Client: The target is the bacterial ribonuclease P protein component: MLPKENRLQSRDFKIVYKQGKKYRGKYGMLIVTRNNTEQESRIGFVVSKKIGNAVMRHRMTRILREICRDIFKNREKEKGFKCIYVAFEYCNSSLVLRDELSKHFKNAFRDFKKS

The starting binder is a nanobody: EVQLVESGGGLVQPGGSLRLSCAASGFTDEGAIYSWVRQAPGKGLEWVATIDGDNDDTTYVDSVQGRFTISRDNAKKSLYLQMNSLRAEDTAVYYCAREYLDFDNGDEYSFKRGQGTLVTVSS

What is the site like?

Consultant: It combines basic side chains, including Lys14, Lys18, Lys21, Lys22 and Arg24, with nonpolar surface from Phe13, Tyr17, Met29, Val46, Val86 and Phe88. Numbering runs sequentially along each chain, with no antibody scheme. All structures and outcomes here are computed, not measured.

Client: How do S35E and D52Q together change binding?

Consultant: The binder's Ser35 in CDR1 only grazes target Arg24, while Asp52 in CDR2 lies against target Lys22 and forms a salt bridge with it. The pair is predicted to erode binding. No reliable pose emerges. Losing the charge opposite Lys22 is a plausible cause, but either mutation could be responsible.

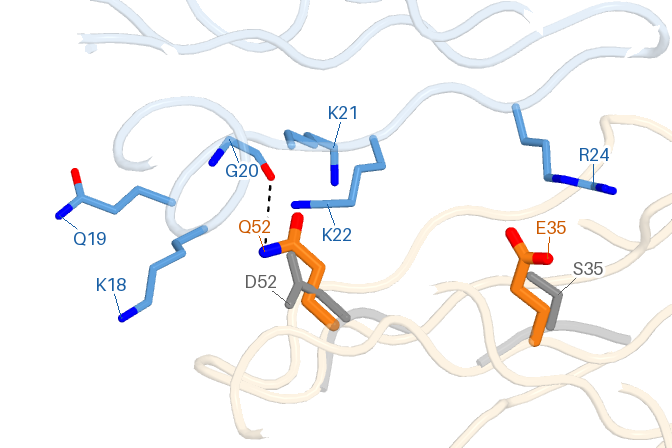
S35E and D52Q near target Lys21, Lys22 and Arg24, with old side chains gray, new ones orange and target residues blue. Dashes in these pictures mark polar contacts in a single prediction; some don't hold up in repeat predictions, and the text doesn't count them.

Client: Characterise the outcome of T59R with E99Y.

Consultant: Thr59 in CDR2 touches target Lys21 and Tyr23 and hydrogen-bonds to the Lys22 backbone. Glu99 in CDR3 makes a salt bridge with target Arg24. Predicted binding is impaired, and the mutant's placement is uncertain. Adding a positive charge and removing a negative one probably suits this basic surface poorly.

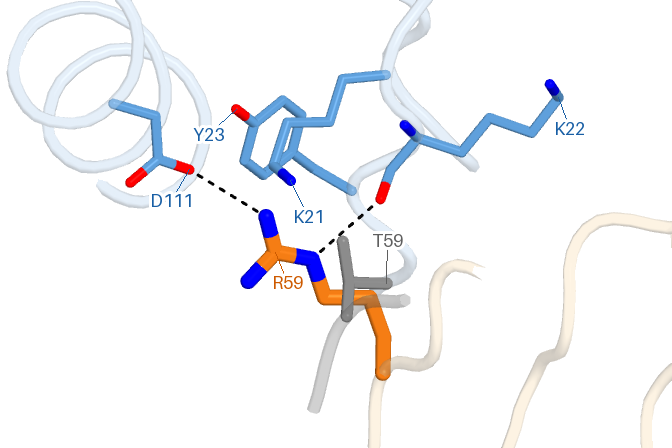
T59R beside target Lys21, Lys22 and Tyr23.

Client: Would T59D alone, replacing that same threonine, be worth keeping?

Consultant: No, modelled binding declines, so the starting design remains our template. There is no dependable pose to explain why. An acid might seem suited to the nearby lysines, but in this template threonine's packing and backbone hydrogen bond may matter more.

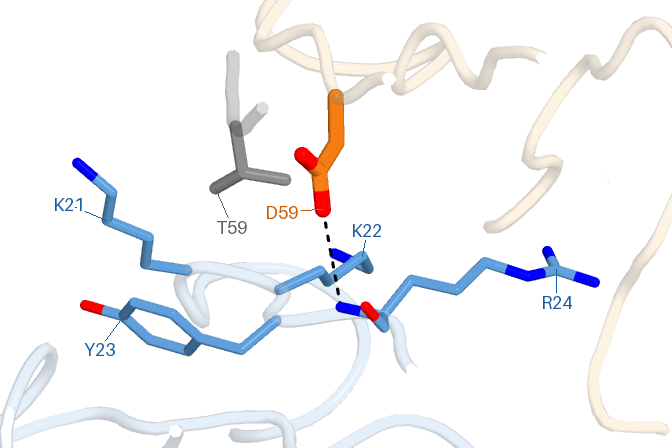
T59D with target Lys21, Lys22, Tyr23 and Arg24.

Client: Is I33W a gain, a loss or neutral?

Consultant: Ile33 in CDR1 rests against target Tyr17, Lys22 and Met29. The mutant is a predicted gain and becomes the template. Trp33 meets the same three residues, and its broad ring probably covers them more fully. Elsewhere, binder Ser35 gains a hydrogen bond to target Arg24 and binder Asp57 a salt bridge to target Lys21, while binder Thr58 and Thr59 lose their contacts with that lysine.

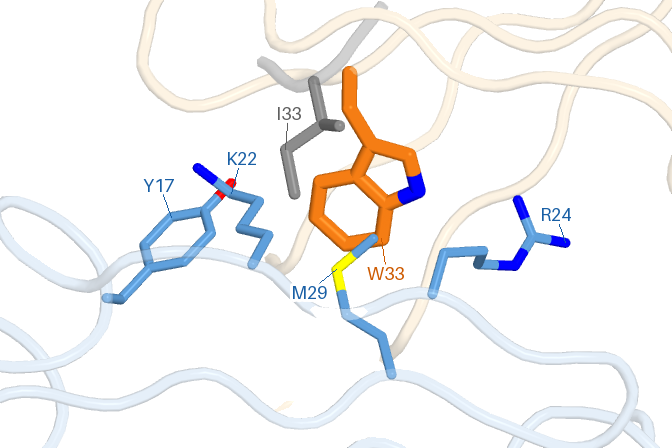
I33W among target Tyr17, Lys22, Arg24 and Met29.

Client: What do D52Y and F111D do to binding?

Consultant: Binder Asp52 still pairs with target Lys22, and Phe111 in CDR3 just brushes target Lys50. Together the mutations sharply erode predicted binding, leaving no trustworthy pose. Both mutants that remove Asp52 fare worse, which suggests its salt bridge matters, though neither isolates it.

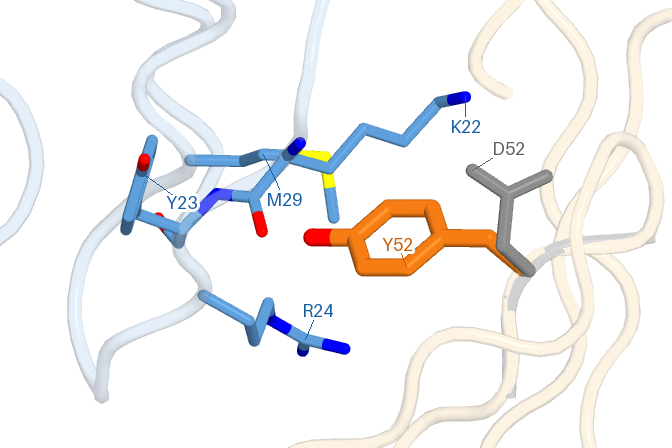
D52Y laid onto the template's pose, near target Lys22, Tyr23, Arg24 and Met29.

Client: How would you characterise G31Y with D54N?

Consultant: Gly31 in CDR1 makes a backbone hydrogen bond to target Tyr17, and Asp54 in CDR2 has no lasting target contact. Computed binding improves, and both mutations join the template. Tyr31 keeps the backbone bond and adds packing against target Tyr17 and Lys18, while Asn54 hydrogen-bonds to the Lys18 backbone. Binder Thr50 now touches target Arg24, and binder Ser35 loses its bond to it. Either the added ring or the new hydrogen bond could explain the improvement.

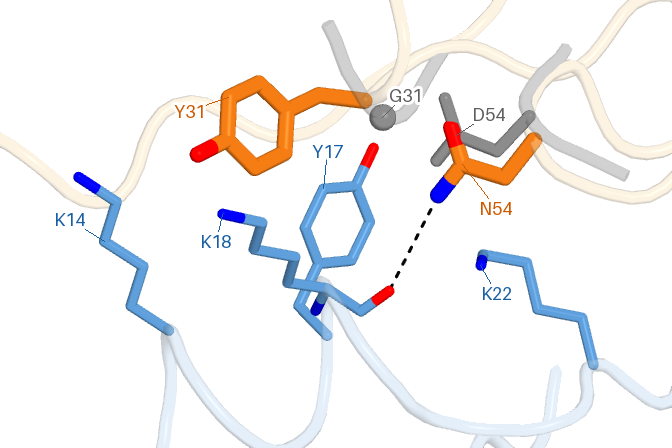
G31Y and D54N near target Lys14, Tyr17, Lys18 and Lys22.

Client: If D107P were adopted, would it be worth keeping?

Consultant: Asp107 in CDR3 hardly reaches target Val46. Yes, binding is expected to improve, and the mutation is carried forward. Pro107 sits against target Phe13 and Val46. A nonpolar ring probably suits that greasy patch better than a carboxylate, and proline may also steady the loop.

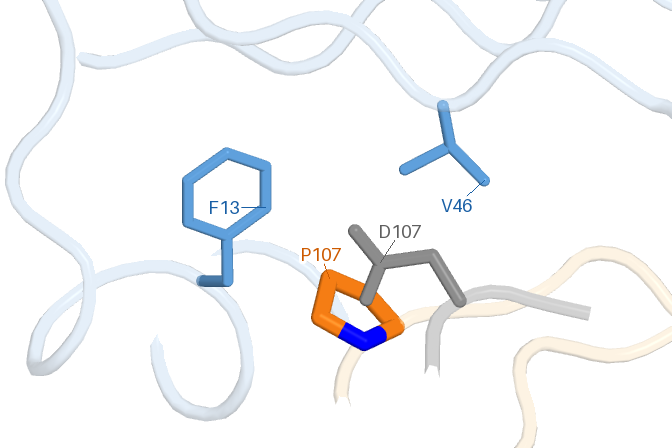
D107P beside target Phe13 and Val46.

Client: Label F103Y as gain, loss or neutral.

Consultant: Phe103 in CDR3 nestles against target Phe13, Lys14 and Tyr17. This is a large predicted loss. Tyr103 keeps those contacts and even adds a hydrogen bond to the Phe13 backbone, but binder Pro107 loses its packing on Phe13, and binder Thr50 loses a hydrogen bond to target Arg24. Accommodating the hydroxyl may shift the loop, although the contacts do not fully explain so large a drop.

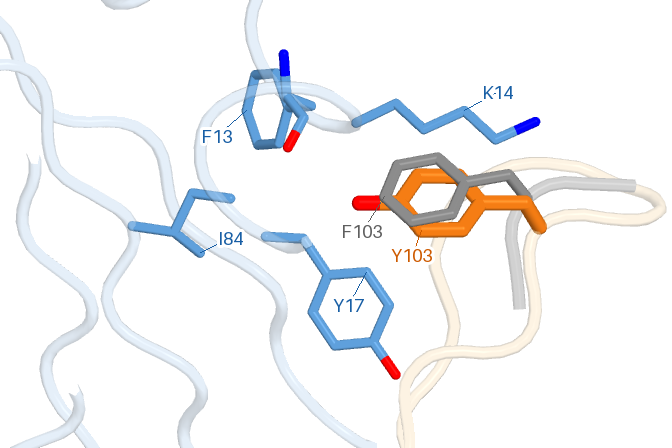
F103Y with target Phe13, Lys14, Tyr17 and Ile84.

Client: How does binding change with D57N and T59D together?

Consultant: In the current template, CDR2's Asp57 pairs with target Lys21, and Thr59 leans on target Arg24. Predicted binding stays about as it is, and the template stands. Asn57 only skims Lys21, while Asp59 packs against Arg24 and hydrogen-bonds to its backbone, perhaps offsetting the lost salt bridge. Both the template and the partner mutation differ from the earlier T59D mutant, so context may explain the different result.

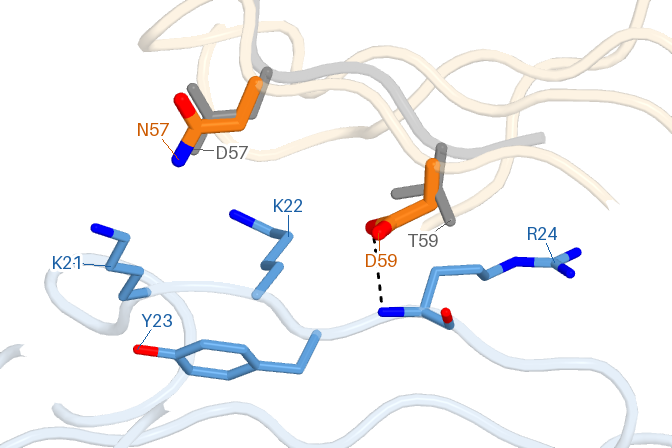
D57N and T59D alongside target Lys21, Lys22, Tyr23 and Arg24.

Client: Describe the outcome of S35W.

Consultant: Binder Ser35 makes only glancing contact with target Arg24. Modelled binding is severely impaired, with no credible pose. A light contact need not mean spare room, and tryptophan may crowd the binder residues gathered around that arginine.

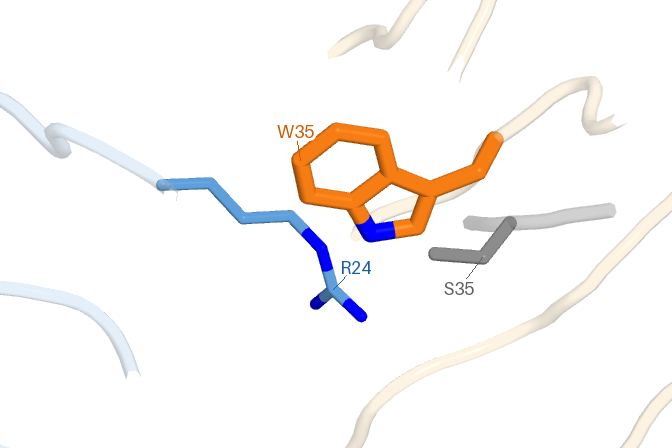
S35W next to target Arg24.

Client: Is T59S worth adopting?

Consultant: It replaces the binder threonine resting on target Arg24. Not especially, since predicted binding barely changes, so Thr59 stays. Ser59 scarcely meets the arginine, suggesting that threonine's methyl group contributes little in this template.

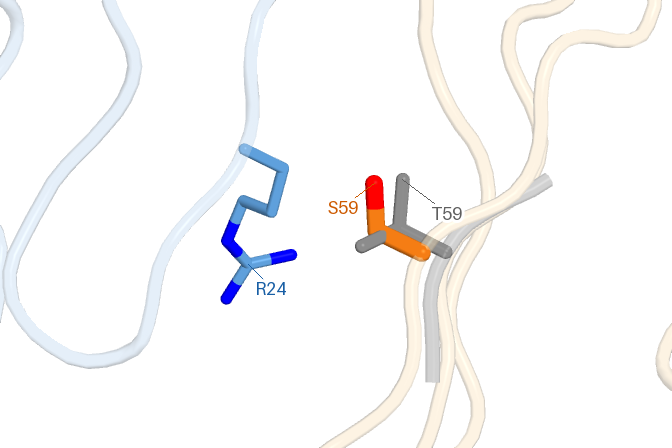
T59S next to target Arg24.

Client: Which label fits L101D?

Consultant: Leu101 in CDR3 lies against target Tyr17, Val46 and Val86 and makes a backbone hydrogen bond to Tyr17. The prediction is a heavy loss. The mutant cannot be placed with confidence, but burying a charge on this nonpolar patch would probably be costly.

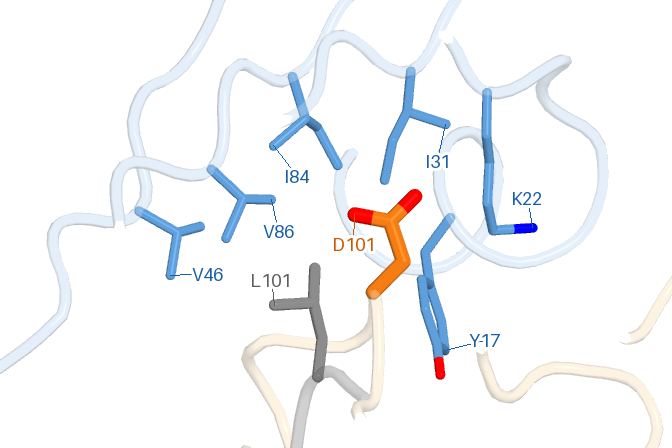
L101D laid onto the template's pose, among target Tyr17, Val46, Ile84 and Val86.

Client: How does L101W, replacing the same leucine on that patch, change binding?

Consultant: It greatly erodes computed binding, and no convincing pose results. Tryptophan is hydrophobic, so the likely trouble is its size and shape.

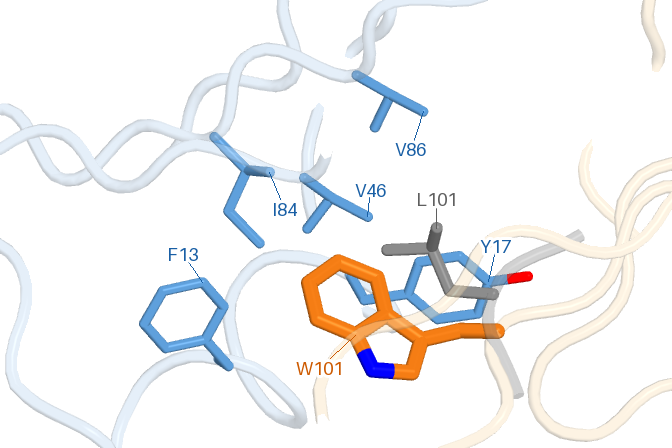
L101W among target Phe13, Tyr17, Val46, Ile84 and Val86.

Client: And how would you characterise L101Y, facing those same residues?

Consultant: Predicted binding is badly impaired, again without a reliable pose. With an acid and two aromatics all faring poorly, the position appears to need leucine's combination of moderate size and nonpolar character.

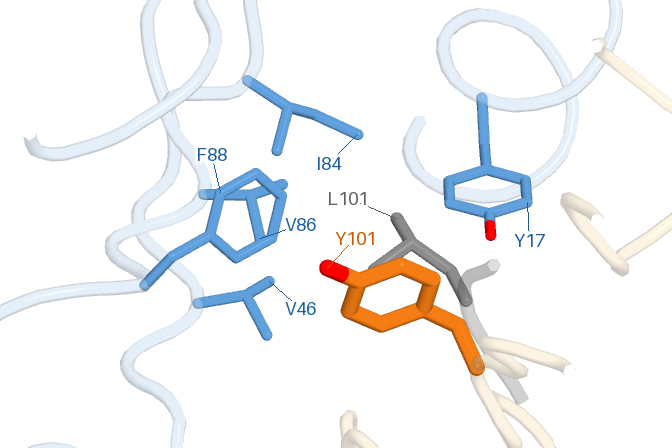
L101Y among target Tyr17, Val46, Ile84, Val86 and Phe88.

Client: Would A32L with W33F be worth keeping?

Consultant: In CDR1, Ala32 lightly touches target Tyr17, and Trp33 now covers target Lys22 and Met29. No, expected binding declines steeply. Leu32 still only grazes Tyr17, and Phe33 meets Tyr17 and Met29 but leaves Lys22. Binder Asp57 loses its salt bridge to target Lys21, while binder Glu108 gains contact with target Lys49. The smaller ring may support this part of the interface less well, but Leu32 could also disturb the loop.

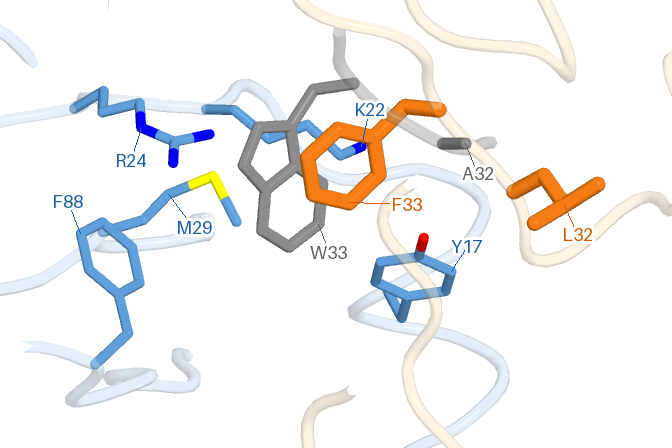
A32L and W33F near target Tyr17, Lys22, Arg24 and Met29.

Client: Does F111I count as gain, loss or neutral?

Consultant: Binder Phe111 has only marginal contact with target Lys50. The prediction is neutral, and the template is unchanged. Ile111 does pack against Lys50, but that contact seems to add little.

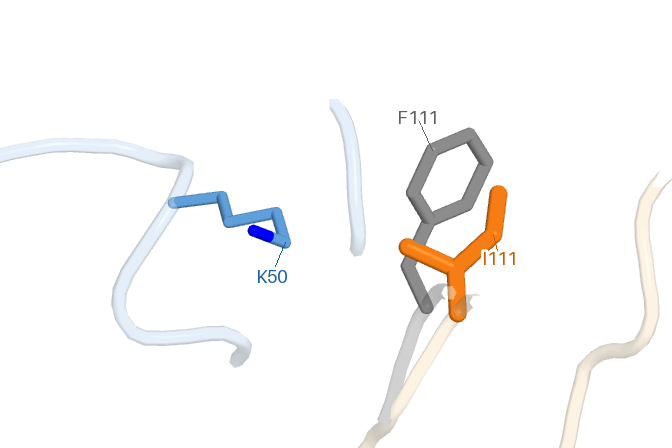
F111I beside target Lys50.

Client: Which design ranks best overall?

Consultant: The one carrying G31Y, I33W, D54N and D107P. It is predicted to bind far better than the starting design, with a confidently modelled interface. Its sequence is: EVQLVESGGGLVQPGGSLRLSCAASGFTDEYAWYSWVRQAPGKGLEWVATIDGNNDDTTYVDSVQGRFTISRDNAKKSLYLQMNSLRAEDTAVYYCAREYLDFDNGPEYSFKRGQGTLVTVSS

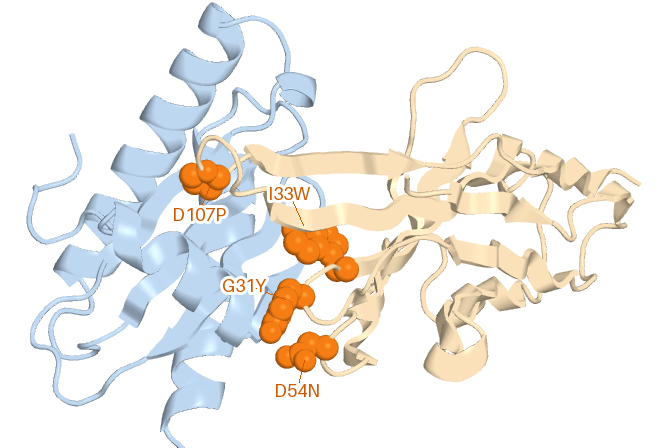
The whole final complex, with the target pale blue, the binder pale orange and the side chains at G31Y, I33W, D54N and D107P as orange spheres.

Client: So what does this target want from a binder?

Consultant: The predictions favor close-fitting nonpolar contacts flanked by well-placed acids. In CDR1, that means a large aromatic, Trp33, over target Lys22 and Met29. Tyr31 covers target Tyr17 and Lys18, though its benefit is seen only together with Asn54. In CDR3, it means Leu101 on target Tyr17, Val46 and Val86, Phe103 on Phe13, Lys14 and Tyr17, and Pro107 on Phe13 and Val46. Binder Tyr109 extends the packing to target Val86 and Phe88, but is untested.

The binder's Asp52, Asp57 and Glu99 pair with the target's Lys22, Lys21 and Arg24 respectively. The predictions favor retaining Asp52 and Glu99, although that evidence comes from double mutants. They tolerate serine at binder position 59 and isoleucine at 111. They argue against tryptophan at 35, an acid or a bulky ring at 101, and even one added hydroxyl on the ring at 103.